# Substitutions in a nanobody against an AMP-binding enzyme

The starting design is a nanobody that lies along a strand and adjoining loop of its target, an AMP-binding enzyme from Actinomycetes, and reaches the helices nearby. The complexes are computer models, so every structure and binding outcome here is predicted rather than measured.

Target: MVHLGRLDHQVKVRGYRVELGEIEAALRAHPGVVDAVVLAIPGDDGEVELVAACTGEVGDTDEVLTALSARLPAYMVPRTVAAFDLLPLNQNGKVDRKALGATLAGAVR

Starting nanobody: QVQLQESGGGLVQPGGSLRLSCAASGLDISMYRASWYRQAPGKERELVATTRASSGSTQYADSVKGRFTISRDNAKNTVSLQMNSLKPEDTAVYYCNLSLDGTRRRYDYWGQGTQVTVSS

Co-folded model of the target and the binder:
């Protein structure tokens, strides 16, 4: 059974244990970011890929990613950061991680 | 599959009004900046209006300020453009656009366009 978005929000990335919440907190600390969600999705080579969604007036997402690279170990830096207008919500009013994952994976490849 | 379908174009006399609508399927428009663009024959496609659900902010090209109003209905998954006091220079194909910025590339979705013709 494959688990994504578990309650502990820990995943393995290339053998390292990664706390998704730590990455999300770093994103929320960036100027202009209001909310942030990090997902672990399957990559093409069987490895886990980290992708991030944020909201707010974040400006250039390349600068957001560069700032993360300066503050986090390389294995914790998401492959992409995308700036959404609003995050999608499920019927329970919580962030729809399935929809986010599909958007971030599908739009890129 | 993502699809954007514009409607509401047509032929109208100067001073008239039209309302364009863009119906989106396969995605949730609240996630994206929503915009209308237009392209007249022989010209580059230009931004007409844009709106964000998060802030409710809108921006308009100078040539349409005070005459056009962009709106969105996230529950119906639609974006609209109310065009009043139309002029011959507004003649163009109008396109709906949904976009967001990512670190590797911009994510853009476009409709096929709807023709607006303002003529006596």
């Amino acid at each position: 059974m494959v688990h994504l978005g578990r309650l502990d929000h820990q995943v393995k990335v290339r053998g390292y244990r990664v706390e998704l919440g730590e990455i999300e907190a770093a994103l929320r600390a960036h100027p202009g970011v209001v909310d942030a969600v990090v997902l672990a999705i399957p990559g093409d080579d069987g490895e886990v890929e980290l992708v991030a969604a944020c909201t707010g007036e974040v400006g250039d997402t390349d600068e957001v990613l560069t700032a993360l690279s300066a503050r986090l170990p390389a294995y914790m830096v998401p492959r992409t950061v995308a700036a959404f207008d609003l995050l999608p919500l499920n019927q329970n009013g919580k962030v729809d991680r399935k929809a986010l994952g599909a958007t971030l994976a599908g739009a890129v490849r | 599959q993502v699809q954007l379908q514009e409607s509401g174009g047509g032929l109208v006399q100067p001073g008239g009004s039209l309302r364009l609508s863009c119906a989106a399927s396969g995605l949730d428009i609240s996630m994206y900046r929503a915009s209308w663009y237009r392209q007249a024959p022989g010209k580059e496609r230009e931004l007409v209006a844009t709106t964000r659900a998060s802030s409710g902010s809108t921006q308009y090209a100078d040539s349409v300020k005070g005459r056009f109003t962009i709106s969105r209905d996230n529950a119906k998954n639609t974006v609209s453009l109310q065009m009043n006091s139309l002029k011959p220079e507004d003649t163009a194909v109008y396109y709906c656009n949904l976009s967001l910025d990512g670190t590797r590339r911009r994510y853009d979705y476009w409709g096929q366009g709807t023709q607006v013709t303002v003529s006596s």

Numbering is sequential along each chain, without an antibody scheme. In CDR3, binder Asp101 and Thr103 pair backbone to backbone with target Ala83 and Val81, while binder Leu100 rests on target Phe84. CDR1 and CDR2 gather around target Asp85 and Leu86, and binder Arg52 forms a salt bridge with target Glu57.

Each round makes substitutions in the incumbent, the best nanobody so far, and compares the result with it.

## Round 1

What does Gly102Leu + Thr103Val do in CDR3? The pair is predicted to be beneficial and becomes the incumbent.

Leu102 keeps glycine's backbone hydrogen bond to target Thr61 and adds packing against Ala82. Val103 retains threonine's packing on target Thr61, Leu65 and Val81 and extends it to Asp62 and Thr80. Binder Arg104 also gains a salt bridge to target Asp62. More buried nonpolar surface probably helps, though neither substitution can be credited alone.

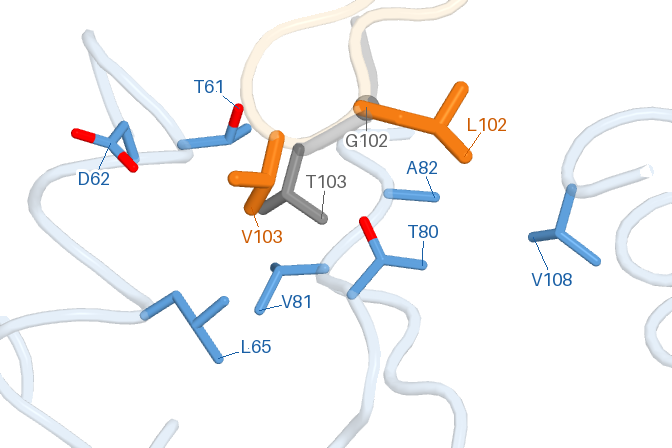
Gly102Leu + Thr103Val near target Thr61, Leu65, Val81 and Ala82, with old side chains gray, new ones orange and target residues blue. The close-ups each come from a single predicted structure, whose polar contacts are dashed; the text counts only contacts that most of the models share.

## Round 2

How does Arg52Gln in CDR2 fare? The calculation strongly disfavors it.

Arginine pairs with target Glu57 and lies against Asp85, whereas the glutamine variant has no reliable placement. A shorter, neutral side chain presumably cannot satisfy this acidic patch.

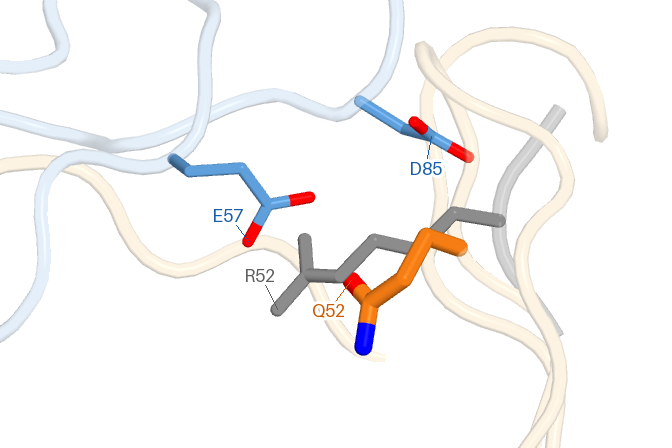
Arg52Gln laid onto the earlier pose, beside target Glu57 and Asp85.

## Round 3

What follows from Arg52Leu + Leu100Asn? A large predicted loss.

The model cannot settle on a pose. Leucine removes the charge facing target Glu57, and asparagine puts a polar group where Leu100 meets target Phe84. Round 2 suggests that losing arginine could suffice, leaving the cost of Asn100 unknown.

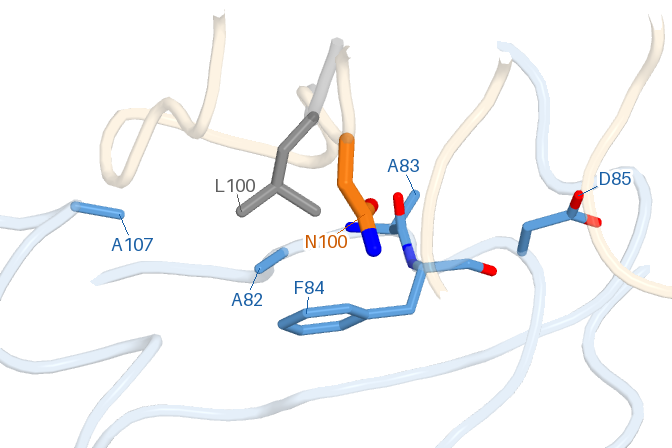
Leu100Asn laid onto the earlier pose, near target Ala82 and Phe84.

## Round 4

What is the effect of Val103Gly in CDR3? This variant is less likely to bind, by the model.

Glycine keeps backbone bonds to target Thr61 and Val81 but gives up all of valine's packing, including that on Leu65. The side chain appears to contribute beyond what the backbone supplies.

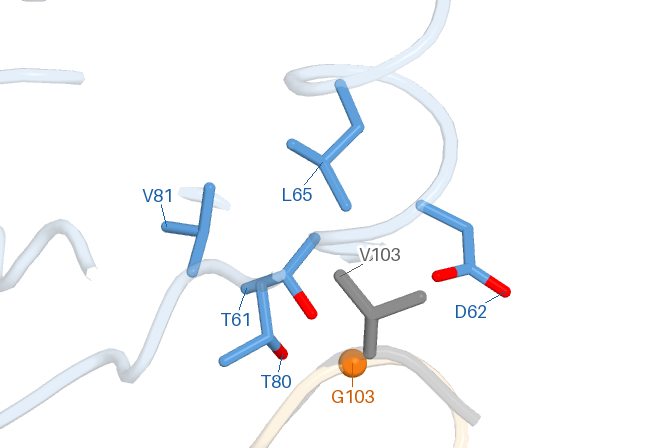
Val103Gly among target Thr61, Asp62, Leu65, Thr80 and Val81.

## Round 5

How does the model treat Tyr32Lys in CDR1? The predicted effect is strongly negative.

Tyrosine only grazes target Asp85 and Thr103, yet with lysine no dependable pose emerges. Those faint contacts do not explain the result; the ring may support the binder's own loops.

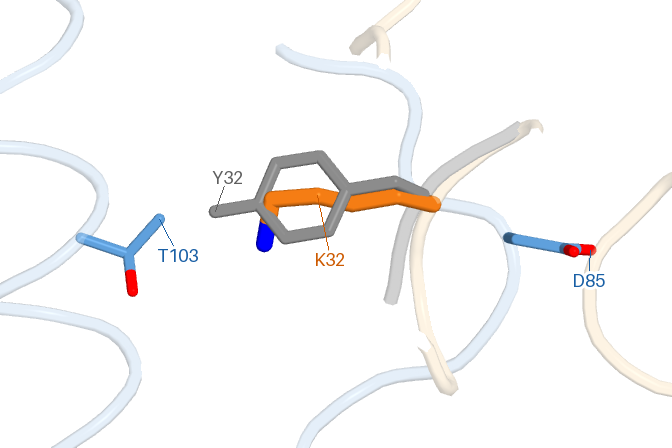
Tyr32Lys laid onto the earlier pose, near target Asp85 and Thr103.

## Round 6

What comes of Asp101Pro in CDR3? It brings a predicted gain and is carried forward.

Proline preserves the backbone bond to target Ala83 and adds packing on that residue. Its ring may also steady the loop. Elsewhere, binder Arg52 gains a salt bridge to target Asp85, while binder Ser54 loses its hydrogen bonds there.

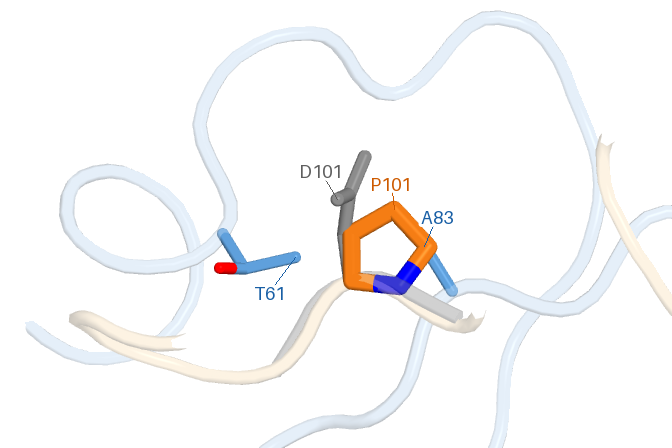
Asp101Pro beside target Thr61 and Ala83.

## Round 7

What happens with Ser54Thr in CDR2? It is predicted to be strongly deleterious.

Serine now only brushes target Asp85 and Leu86, and threonine holds no consistent contact. Farther away, binder Arg104 exchanges its salt bridge to target Asp62 for a backbone bond. These shifts do not readily account for so large a loss.

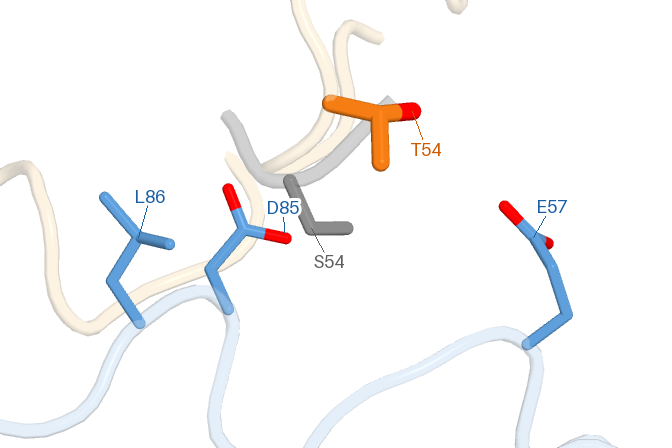
Ser54Thr near target Glu57, Asp85 and Leu86.

## Round 8

How does Pro101Ala compare? The calculation disfavors it.

Like aspartate before it, alanine makes the backbone bond to target Ala83 without packing there. Proline's advantage therefore seems to come from its ring, rather than simply from removing a charge.

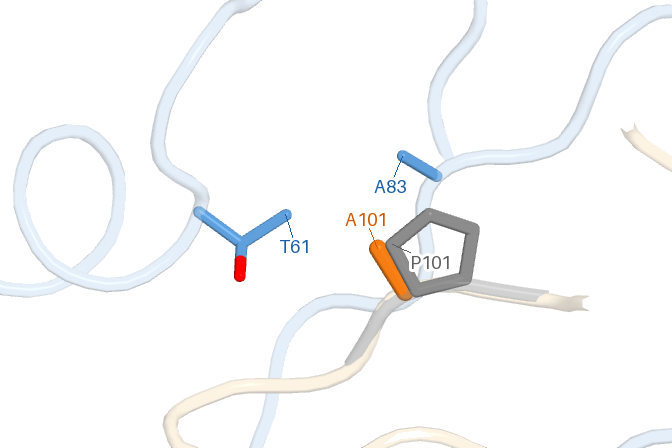
Pro101Ala beside target Thr61 and Ala83.

## Round 9

What does Arg105Val do in CDR3? The model makes binding much less likely.

In the incumbent, arginine hydrogen-bonds to the backbone of target Ala107. Valine has no lasting contact, and binder Arg104 loses its salt bridge to target Asp62. Reaching that helix probably takes a long hydrogen-bond donor.

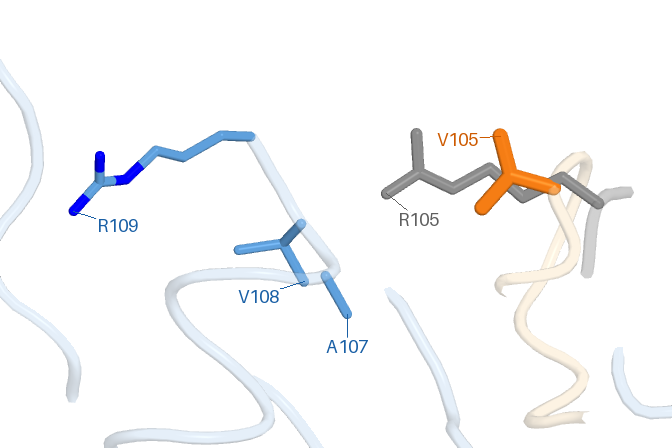
Arg105Val near target Ala107, Val108 and Arg109.

## Round 10

Where does Leu102Gln leave the design? At a large predicted loss.

Leucine packs against target Ala82, while the glutamine variant finds no convincing pose. A polar amide is plausibly a poor match for this nonpolar spot.

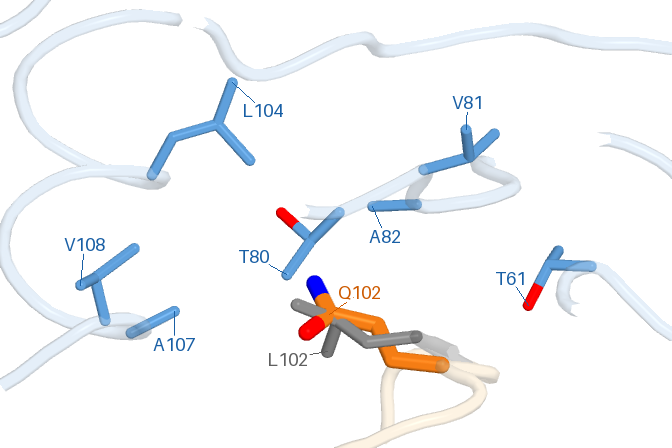
Leu102Gln laid out near target Thr61, Ala82, Leu104 and Val108.

## Round 11

What results from Ala53Val + Ser55Asn in CDR2? The predicted effect is negative.

Val53 keeps the backbone bond to target Asp85 and the packing on Leu86, but loses alanine's packing on Asp85. Asn55 hydrogen-bonds to target Glu57, which serine hardly reaches. A new bond thus need not improve a design, although the two effects cannot be separated.

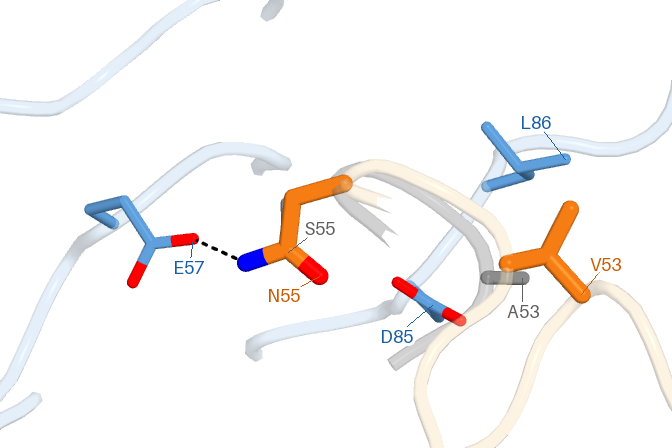
Ala53Val + Ser55Asn near target Glu57, Asp85 and Leu86.

## Round 12

How does Val103Leu perform? It is heavily disfavored by the calculation.

Leucine still touches target Asp62, Leu65 and Thr80, but loses the packing on Thr61 and Val81 and the backbone pairing with Val81. The longer side chain probably pushes the loop off the strand, which would explain a greater cost than glycine's.

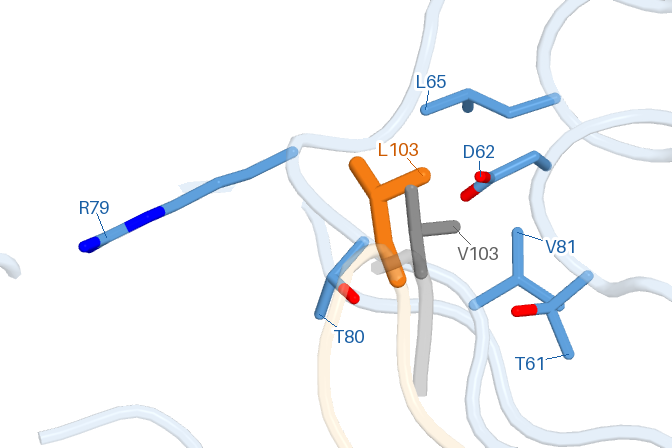
Val103Leu among target Thr61, Asp62, Leu65, Thr80 and Val81.

## Round 13

What about Tyr32Ser + Leu102Val? Together they are predicted to be strongly deleterious.

Ser32 skims target Asp85 but no longer Thr103. Val102 still packs on target Ala82, yet loses the backbone bond to Thr61, and binder residues 100 and 103 also shed contacts. CDR3 appears to loosen, and either substitution could be responsible.

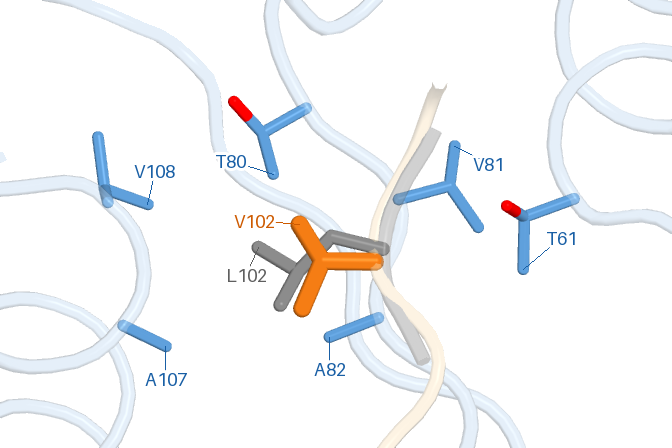
Leu102Val near target Thr61, Val81 and Ala82.

## Round 14

What is the outcome of Leu102Tyr? Binding becomes far less likely, by the model.

Leucine's contacts with target Thr61 and Ala82 give way to an uncertain pose. Tyrosine may be too bulky, or its hydroxyl too polar. With round 10, this suggests a need for a medium-sized aliphatic side chain.

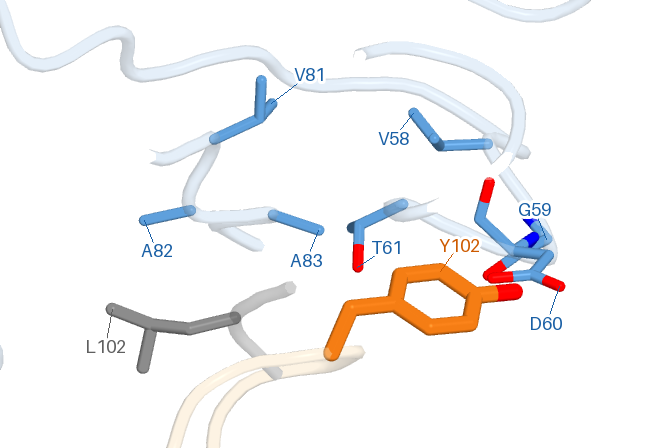
Leu102Tyr laid onto the earlier pose, near target Thr61, Val81 and Ala82.

## Round 15

What does Leu100Tyr do in CDR3? The predicted effect is positive, and this variant becomes the incumbent.

Both residues pack on target Ala82 and Phe84, but the broad ring may cover them better. Binder Tyr32 now also meets Phe84, and binder Pro101 reaches target Thr61. Binder Arg104 loses its salt bridge to target Asp62, so that charge pair appears dispensable.

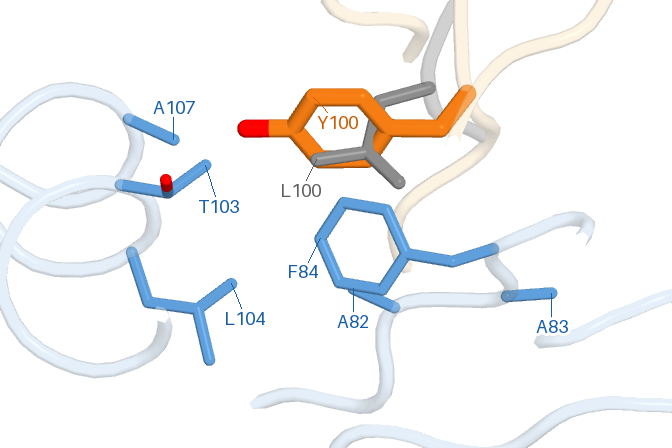
Leu100Tyr near target Ala82, Phe84, Leu104 and Ala107.

## Round 16

How does Tyr107Phe in CDR3 turn out? It is predicted to be about neutral, and the incumbent stays.

Either ring packs on target Ala107, suggesting that the hydroxyl adds little.

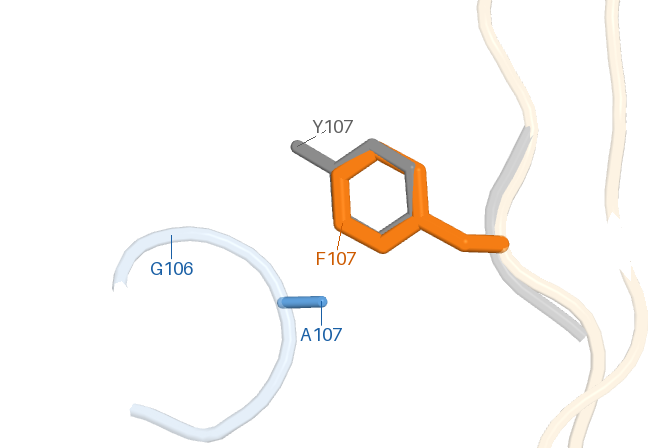
Tyr107Phe beside target Gly106 and Ala107.

## Round 17

What follows from Arg52Tyr + Val103Trp? The calculation predicts a large loss.

No trustworthy pose remains. Tyrosine cannot make arginine's salt bridges to target Glu57 and Asp85, and tryptophan probably overfills valine's place beside target Leu65 and Val81. Earlier rounds make both suspect.

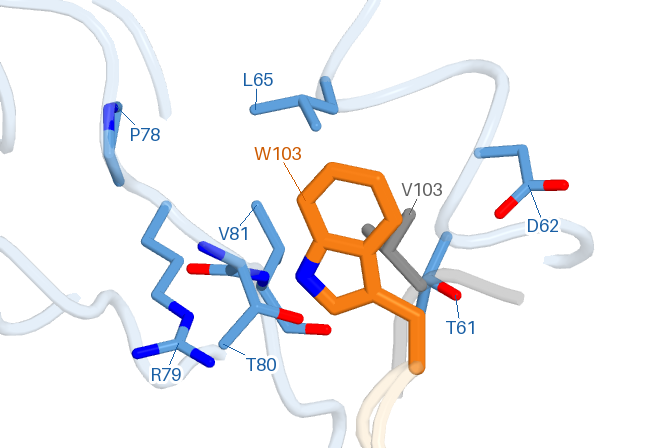
Val103Trp laid onto the earlier pose, among target Thr61, Leu65, Thr80 and Val81.

## What the target favors

The best design comes from round 15 and carries Leu100Tyr + Asp101Pro + Gly102Leu + Thr103Val. It has a confidently modelled interface and is predicted to be far more likely to bind than the start.

Final nanobody: QVQLQESGGGLVQPGGSLRLSCAASGLDISMYRASWYRQAPGKERELVATTRASSGSTQYADSVKGRFTISRDNAKNTVSLQMNSLKPEDTAVYYCNLSYPLVRRRYDYWGQGTQVTVSS

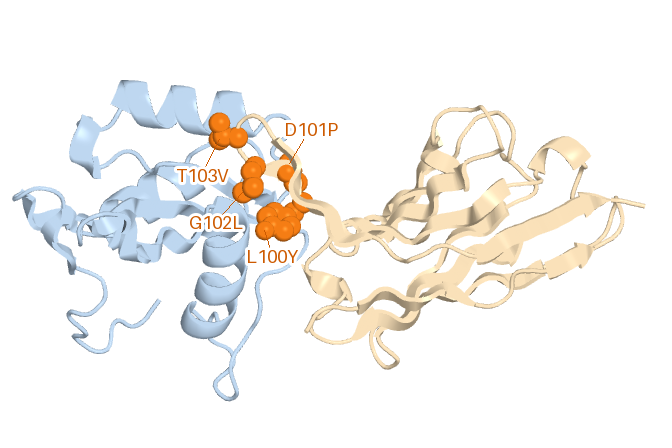
The final complex, with the target pale blue, the binder pale orange and side chains that differ from the start as orange spheres.

The predictions favor a CDR3 that pairs its backbone with target Val81 and Ala83 and covers the surrounding surface with well-fitted, largely nonpolar side chains. In the binder, that means tyrosine at 100 against target Phe84, proline at 101 against Ala83, leucine at 102 against Ala82, and compact valine at 103 between the strand and the helix bearing Thr61 and Leu65.

Around this core, they favor binder Arg52 facing target Glu57 and Asp85, and binder Arg105 reaching the backbone of target Ala107. Binder Tyr32 and Ser54 are best retained despite their modest contacts, while either aromatic tested serves at binder position 107.

The calculations argue against removing the charge at binder position 52, shortening 105 to valine, placing glutamine or tyrosine at 102, and either emptying or enlarging the side chain at 103.